User: The target is VacJ from Phaeodactylibacter.

Target sequence: MDFYKINRTALVVKPKPALIEWANEVFPEQPLDYADMDQHDEADIFLLPDFEDVEDVLSHLKANVEDLLSVLLEGWSLDENDWPETLDWALFERFYDYHVETMVTDTIEED

Starting antibody Fv, numbered sequentially along each chain: VH: QVQLVQSGAEVKKPGSSVKVSCKASGYKFTSLPMHWVRQAPGQGLEWMGWIKPKNGNTQYNEKFKGRVTITADKSTSTAYMELSSLRSEDTAVYYCARGWFYFAYWGQGTTVTVSS VL: DIQMTQSPSSLSASVGDRVTITCKASQNINRDLAWYQQKPGKAPKSLISSGNRLQSGVPSRFSGSGSGTDFTLTISSLQPEDFATYFCQQGFSFPLTFGQGTKVEIK

In silico complex, binder last:
């Protein structure tokens, strides 16, 4: 196995119960139980640019929160009319827990 | 009522260019990317490229290298696709479609016929 | 580029039949696959996203399954309005690519 340190910041996001409540409102015929997701919980991971400190990462995320949320919500419903009307930082924090990791190692050399 | 309305059919000669428009209404134009996808008669769908209207960034399918240009006008909520150096095999229906990776909303399609 | 291969290319079926269409990706795409329905002269209509997530307003007789490289669209009881061409599409990497389509015709 090979190890390549990369100059990227990893954003890890995990669903909160409010996201699943929203999904159940959109798809009431296929309800999900948040407790079952906790047993099979998978984080979504985004590789961001390298930043000098955490405040710069947060500023970047807040400035781009509409794009971040729309990408995430597209994974649940393709129809943007199903999404909350305002895609802002408050919605992101209501729907997702997140954390930032700055030590990222790739095990595959990319050209 | 999300709508993508495309410009009308075009008949073009080989070697010329075509520019198709796609006007968006019923949502915030800049909130999602716009893609162009074409379908030759009796054939499947072929992704041509996309634009993010918020910043103007584009990405193109290498198959169309140098021949396709996608633009957006935020003030009119309109995306454009221009295909140059037209060939007979460019005869197709051209669709705009809205989304990051998948598409709930498509334009009605614009038929482009390339013939001598 | 990720090649998407559908089977069969066409099929004939009767109203009430169970119809199964498969889509194979040339590499692992996790669940990043959508299914579309297209009728002549119309734009595609989305049916399923993320391999198995039925879209709003789509009848429950449509279902999707699979992950990795092998995916299936099933119509449990074919209705007259279901005679159309069906496409899969991967959303895993650019360029986005589509299967060649499966035409479902009246027997």
């Amino acid at each position: 196995m090979d190890f390549y340190k990369i100059n990227r910041t990893a954003l890890v996001v995990k669903p909160k119960p409010a996201l699943i409540e929203w999904a159940n409102e959109v798809f009431p015929e296929q309800p999900l139980d948040y407790a079952d997701m906790d047993q099979h919980d998978e984080a979504d991971i985004f590789l961001l640019p390298d930043f000098e400190d955490v405040e710069d990462v947060l500023s970047h995320l807040k400035a781009n929160v509409e794009d971040l949320l729309s990408v995430l919500l597209e994974g649940w419903s393709l129809d943007e009319n199903d999404w909350p009307e305002t895609l802002d930082w408050a919605l992101f924090e209501r729907f997702y827990d997140y954390h930032v990791e700055t030590m990222v190692t790739d095990t595959i050399e990319e050209d | 009522q999300v709508q993508l309305v495309q410009s009308g059919a075009e008949v073009k000669k080989p070697g010329s260019s075509v520019k198709v428009s796609c006007k968006a209404s019923g949502y915030k134009f800049t909130s999602l990317p716009m893609h162009w996808v074409r379908q030759a008669p009796g054939q499947g769908l072929e992704w041509m490229g996309w634009i993010k209207p918020k910043n103007g960034n584009t990405q193109y399918n290498e198959k169309f290298k140098g021949r396709v240009t996608i633009t957006a006008d935020k003030s009119t909520s309109t995306a454009y696709m221009e295909l140059s150096s037209l060939r007979s095999e460019d005869t197709a229906v051209y669709y705009c479609a809205r989304g990051w990776f998948y598409f709930a909303y498509w334009g009605q399609g614009t038929t482009v016929t390339v013939s001598s | 580029d990720i090649q998407m291969t559908q089977s069969p290319s066409s099929l004939s079926a009767s109203v009430g039949d169970r119809v199964t269409i498969t889509c194979k990706a040339s590499q692992n795409i996790n669940r990043d696959l959508a299914w579309y329905q297209q009728k002549p002269g119309k734009a595609p209509k989305s049916l399923i996203s993320s391999g198995n997530r039925l879209q709003s307003g789509v009848p429950s007789r449509f279902s999707g399954s699979g992950s990795g490289t092998d995916f299936t669209l099933t119509i449990s009881s074919l209705q007259p309005e279901d005679f159309a061409t069906y496409f899969c599409q991967q959303g895993f990497s650019f360029p986005l690519t589509f299967g060649q389509g499966t035409k479902v015709e009246i027997k």

Model: All structures and binding effects here are computed predictions, not experimental measurements.

User: Does VH T30D with VH Y102A undermine what the starting template does well?

Model: Yes, it badly undermines predicted binding. VH Thr30 in CDR-H1 has no stable contact, while VH Tyr102 in CDR-H3 rests on target Leu78 and hydrogen-bonds through its backbone to target Glu74. The variant cannot be placed reliably, so neither substitution can be singled out.

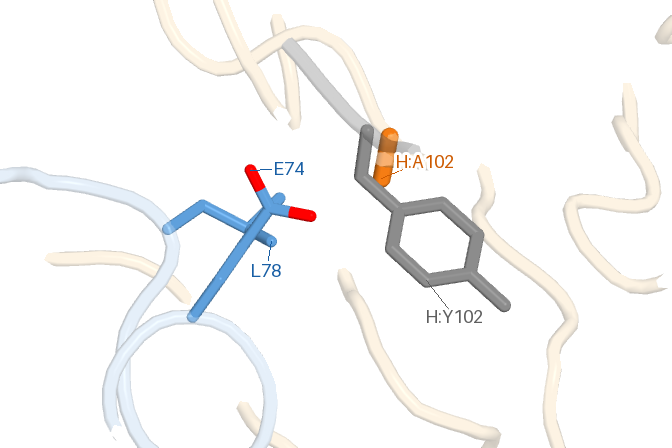
VH Y102A overlaid on the template pose, with the old side chain gray, the new one orange and target Glu74 and Leu78 blue. Here and below, any dashes link polar atoms that lie close in one sampled model; the discussion ignores those that don't recur across predictions.

User: Does VH F29T with VH N57D weaken the interaction?

Model: No, the modelled interaction tightens, and this becomes the template. VH Phe29 in CDR-H1 makes no lasting contact, whereas threonine touches target Glu66 and hydrogen-bonds to it. VH Lys28 trades its salt bridge with Glu66 for bonds to target Glu80 and Asn81, and VH Tyr27 eases off Glu80. VH position 57 in CDR-H2 engages nothing either way, so threonine is the likelier contributor, though it is not isolated.

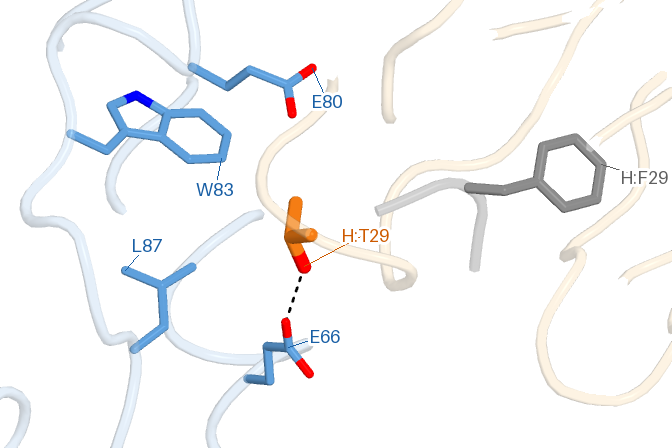
VH F29T near target Glu66, Glu80 and Trp83, with the old binder overlaid on the new pose.

User: Does the VH S31W variant bind less or more avidly than the template?

Model: Far less avidly, by prediction. VH Ser31 in CDR-H1 nestles against Glu66 and Asp67 on a target helix, hydrogen-bonding to both the side chain and backbone of Asp67. Tryptophan yields no dependable pose, probably because it is too bulky and lacks the hydroxyl.

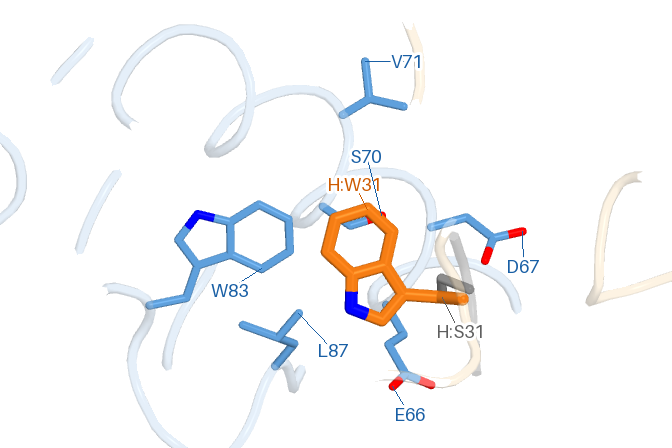
VH S31W overlaid on the template pose near target Glu66, Asp67, Ser70 and Val71.

User: Would ordering VH K28Y with VH W100S give me a better binder?

Model: No, a much worse one is expected. VH Lys28 holds target Glu80 and Asn81, while VH Trp100 in CDR-H3 covers target Asp67, Ser70 and Val71 and hydrogen-bonds to Ser70 and Glu74. Serine could hardly cover that much helix, but with two changes and no credible pose, the cause stays open.

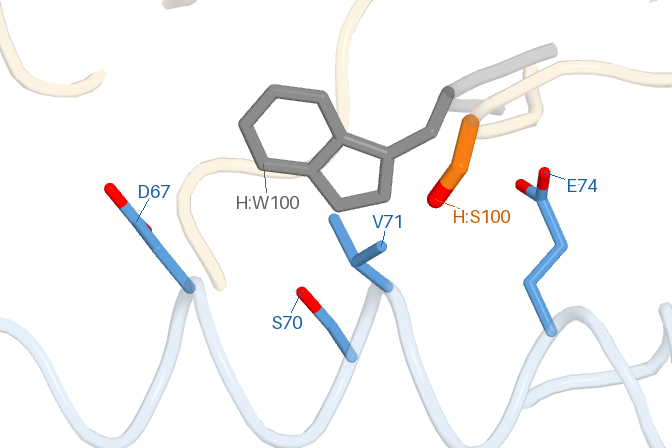
VH W100S overlaid on the template pose beside target Asp67, Ser70, Val71 and Glu74.

User: How does VL R53S change affinity?

Model: It probably leaves predicted affinity unchanged, and the template stays. VL Arg53 in CDR-L2 hydrogen-bonds to the backbone of target Gly75 and leans on target Trp76. Serine does neither, and VL Ser56 loses its bond to target Asp82, so these contacts seem dispensable in this template.

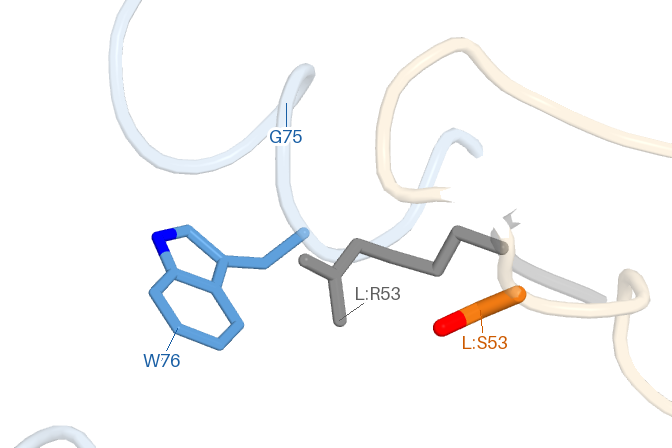
VL R53S beside target Gly75 and Trp76.

User: Does VH T30I undermine what the template does well?

Model: No, it keeps pace in the predictions, and is not adopted. VH Thr30 only grazes target Glu66, and isoleucine makes no consistent contact, so there is little to lose.

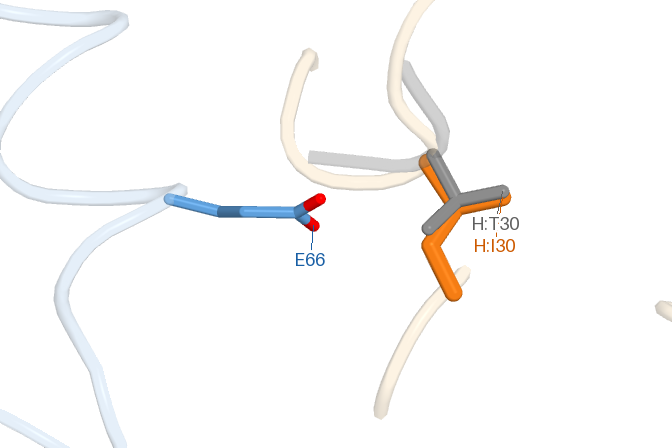
VH T30I near target Glu66.

User: On the current template, does VH T30D with VH Y102A weaken the interaction?

Model: No, this time the modelled interaction tightens, and the variant becomes the template. VH Asp30 brushes target Glu66 as threonine does. VH Ala102 keeps tyrosine's contact with target Leu78 but drops the backbone bond to target Glu74. These contacts do not explain the gain. The same pair fares badly before VH Thr29 and Asp57 arrive, so its effect depends on the background.

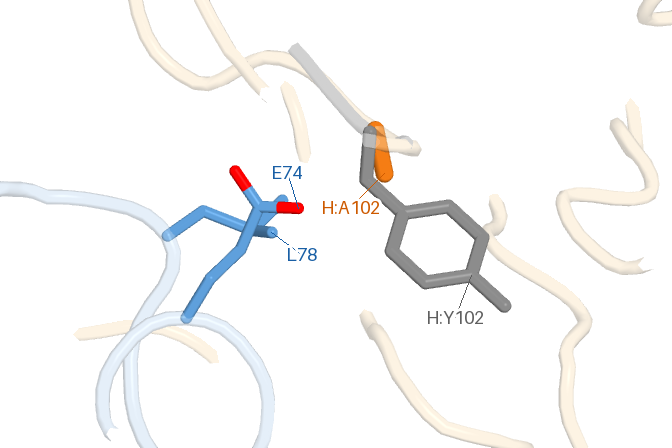
VH Y102A beside target Glu74 and Leu78.

User: Is the VH R98F variant a less or more avid binder?

Model: It is predicted to bind far less avidly. VH Arg98, at the base of CDR-H3, forms a salt bridge with target Glu80. Phenylalanine has no charge to offer that carboxylate, which plausibly explains why no convincing pose emerges.

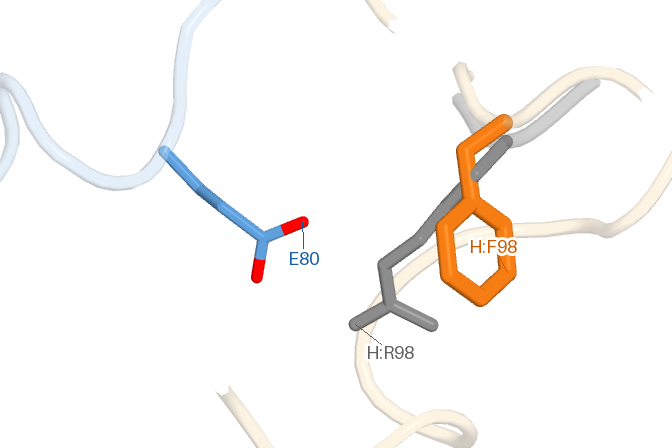
VH R98F overlaid on the template pose beside target Glu80.

User: Would VH Y27D with VH F101N be a better binder to order?

Model: No, a far worse one by prediction. VH Tyr27 in CDR-H1 skims target Glu80, and VH Phe101 in CDR-H3 bonds to target Glu74 through its backbone. The variant has no reliable pose. Aspartate may repel Glu80, or the phenyl ring may support the loop, but the effects cannot be separated.

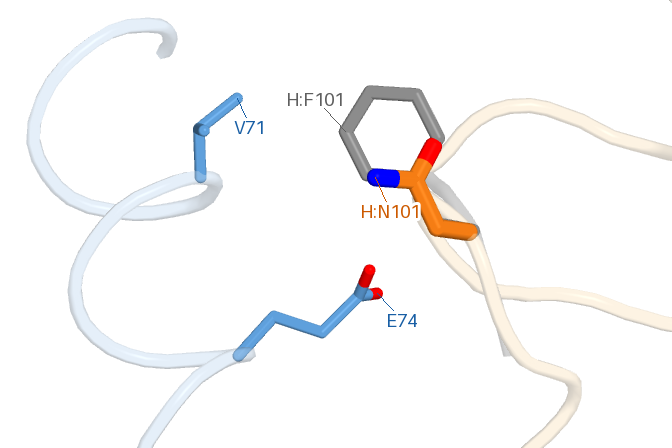
VH F101N overlaid on the template pose near target Val71 and Glu74.

User: What do VH F101V and VL Q55G together do to affinity?

Model: They probably lower it sharply, according to the model. VH Val101 preserves phenylalanine's backbone bond to target Glu74. VL Gln55 in CDR-L2 lies against target Leu78 and hydrogen-bonds to its backbone, and glycine gives up both contacts. That is the visible loss, although valine may contribute too.

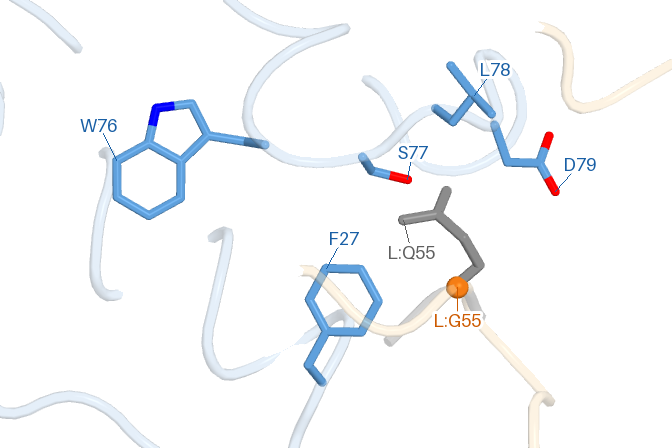
VL Q55G beside target Trp76, Ser77, Leu78 and Asp79.

User: Does VL R53I undermine the template's hold on the target?

Model: Yes, it undermines the predicted hold. Isoleucine only grazes target Gly75 and Trp76, losing arginine's hydrogen bond to the first and its packing on the second. Serine sheds those contacts harmlessly on an earlier template, so the cost may reflect the branched, nonpolar side chain or the changed background.

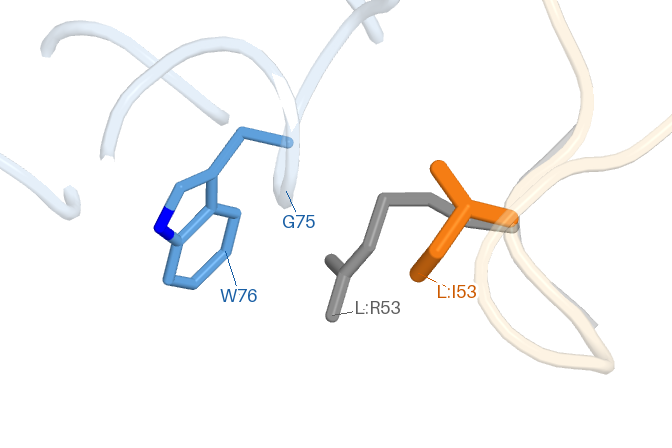
VL R53I beside target Gly75 and Trp76.

User: Does VH K28Y alone weaken the interaction?

Model: Yes, it greatly weakens the computed interaction. In this template VH Lys28 hydrogen-bonds with target Glu80, Asn81 and Trp83 and forms a salt bridge with target Glu85. With tyrosine the pose shifts, and the residue meets target Phe27, Gln30 and Trp76 instead. VH Trp100 loses target Asp67, and VL Ser50 loses its bond to target Gly75. Lysine appears to help fix the binder's position on this acidic patch.

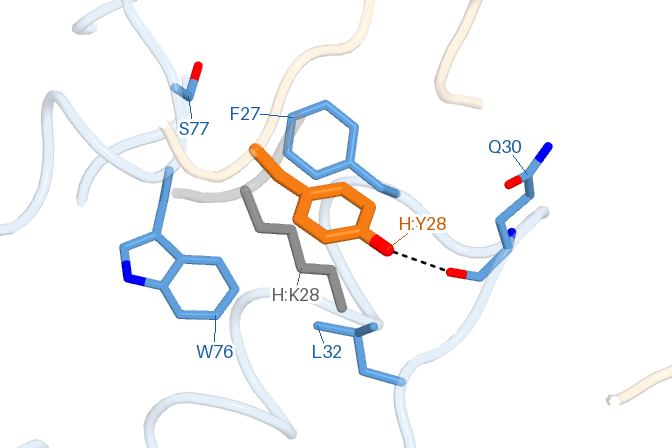
VH K28Y near target Phe27, Gln30 and Trp76, with the old binder overlaid on the new pose.

User: Does the variant with VH T29F and VH A102Y bind less or more avidly?

Model: Less avidly, the predictions say. Both substitutions restore starting residues. VH Tyr102 keeps target Leu78 and regains the backbone bond to target Glu74, but VH Phe29 forfeits threonine's bond to target Glu66. VH Lys28 also loses the Glu80 and Asn81 bonds that arrive with VH Thr29, suggesting that threonine helps arrange CDR-H1, though the reversions are not separated.

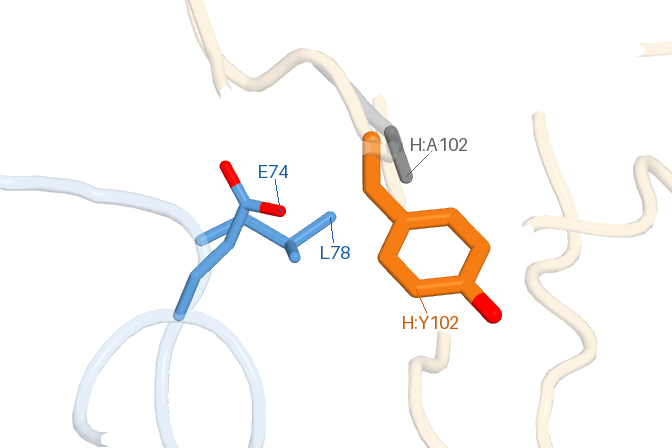
VH A102Y beside target Glu74 and Leu78.

User: Would ordering VL S50R give me a better binder?

Model: Yes, a better predicted binder, which becomes the template. VL Ser50 in CDR-L2 hydrogen-bonds to the backbone of target Gly75, whereas arginine packs against that residue. The gains appear nearby: VL Arg31 and VL Arg53 both form salt bridges with target Glu42, and Arg31 bonds to the backbone of target Asp41. The benefit seems indirect, perhaps because the added positive charge draws VL toward this acidic patch.

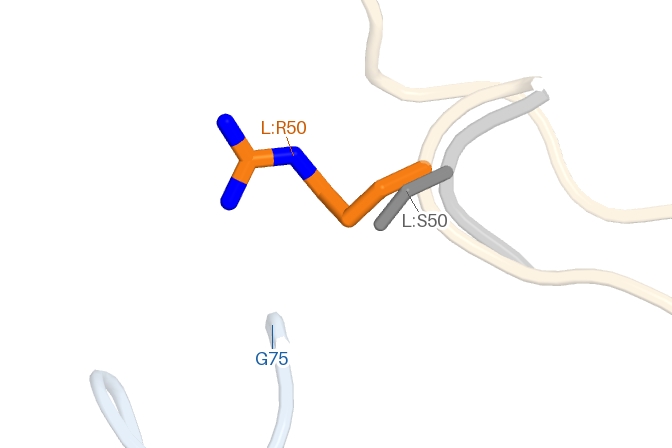
VL S50R beside target Gly75.

User: How does VH R98P with VL R53Y change affinity?

Model: It probably lowers it steeply, going by the model. VH Pro98 loses the salt bridge to target Glu80. VL Tyr53 stays on target Trp76 but gives up the Glu42 salt bridge and the Gly75 bond. VH Tyr27 settles onto target Glu80, while VH Ser31 loosens from target Asp67 and VL Arg31 from target Asp41. Removing two positive charges likely suits this surface poorly, though each one's share is unknown.

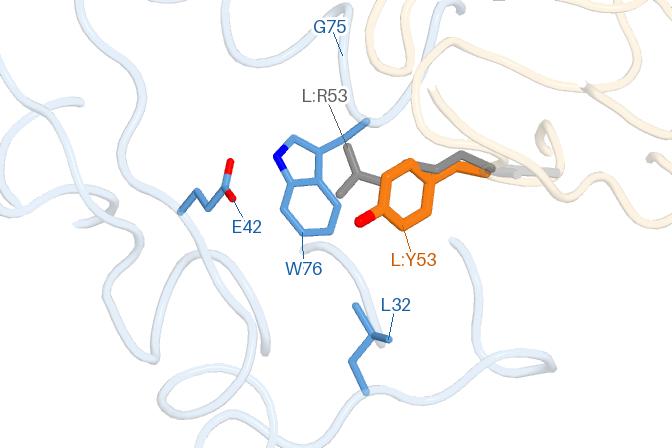
VL R53Y near target Glu42, Gly75 and Trp76.

User: Does VH T29D with VH A102P undermine what the template does well?

Model: Yes, it severely undermines predicted binding, leaving no trustworthy pose. VH Thr29 hydrogen-bonds to target Glu66, where aspartate would set like charges together. VH Ala102 rests on target Leu78, and proline could distort CDR-H3 there. Either might be responsible.

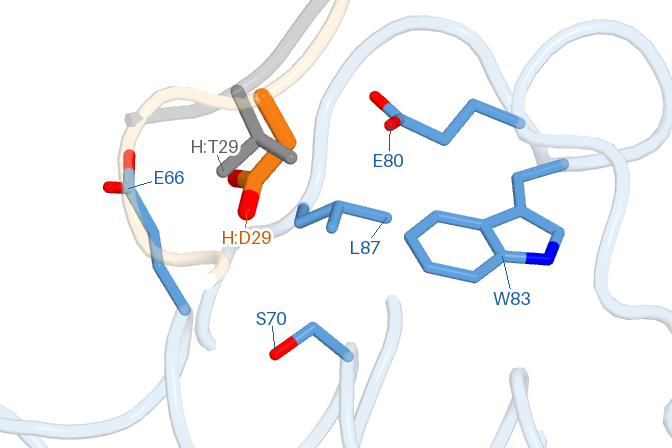
VH T29D overlaid on the template pose near target Glu66, Ser70, Glu80 and Trp83.

User: Does VH A104P with VL L54Y weaken the interaction?

Model: Yes, the modelled interaction weakens. VH Ala104 in CDR-H3 touches target Leu78 and Asp79, and proline keeps only Leu78. In CDR-L2, VL Leu54 skims target Phe27 and Gln30, while tyrosine packs against Gln30. Meanwhile VH Ser31, Trp100 and Tyr105 lose packing on target Glu66, Asp67 and Asp79, respectively. One new contact apparently cannot offset that loosening, whichever substitution causes it.

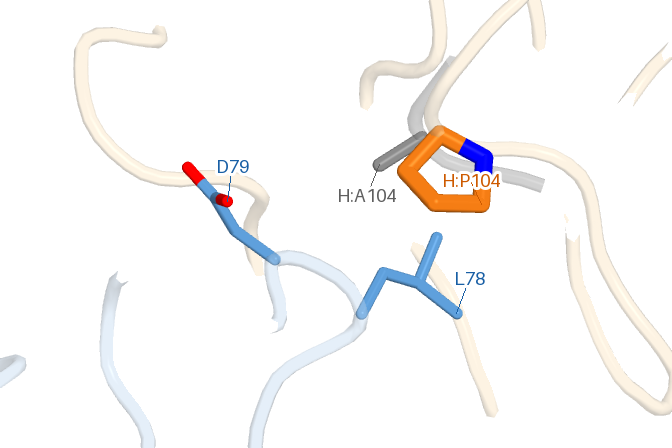
VH A104P beside target Leu78 and Asp79.

User: Which design is best overall?

Model: The template carrying VH F29T, T30D, N57D and Y102A with VL S50R. It has a confidently modelled interface and is predicted to bind far better than the start.

Final sequences: VH: QVQLVQSGAEVKKPGSSVKVSCKASGYKTDSLPMHWVRQAPGQGLEWMGWIKPKNGDTQYNEKFKGRVTITADKSTSTAYMELSSLRSEDTAVYYCARGWFAFAYWGQGTTVTVSS VL: DIQMTQSPSSLSASVGDRVTITCKASQNINRDLAWYQQKPGKAPKSLISRGNRLQSGVPSRFSGSGSGTDFTLTISSLQPEDFATYFCQQGFSFPLTFGQGTKVEIK

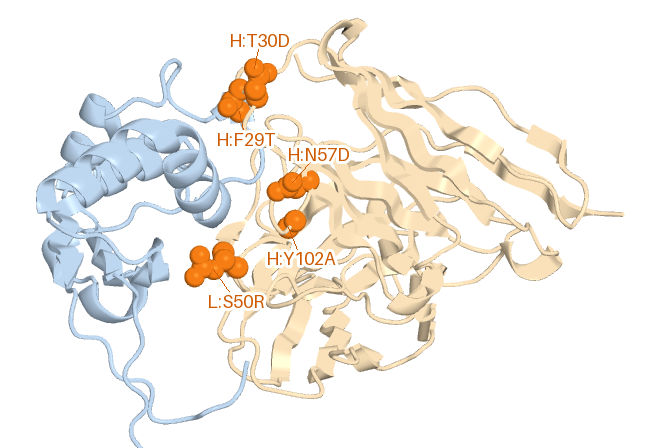
The final complex, with the target pale blue, the binder pale orange and side chains that differ from the start as orange spheres.

User: What does this target want from a binder?

Model: The predictions favor positive charges and hydrogen-bond donors facing its acidic surface. VH Lys28 and VH Arg98 hold the patch from target Glu80 to Glu85, and replacing either alone with an aromatic residue is very costly. VH Lys54 pairs with target Glu66 and Asp67, although no variant tests it. With arginine at VL 50, VL Arg31 and Arg53 engage target Glu42.

Along the target helix from Glu66 to Glu74, the favored design has small hydroxyl side chains at VH 29 and 31 and a broad tryptophan at VH 100. Target Leu78 is surrounded by VH Ala102 and Ala104 with VL Ser49 and Gln55, while VH Tyr105 bonds to target Asp79 and Asn81. VH 30 is comparatively tolerant.

The predictions argue against bulk at VH 31 and isoleucine at VL 53. More tentatively, since these come only in pairs, they disfavor prolines in CDR-H3, aspartate at VH 27 or 29, and losing VH Trp100, VH Phe101 or VL Gln55. A pair that is disfavored on one template can still be favored on another.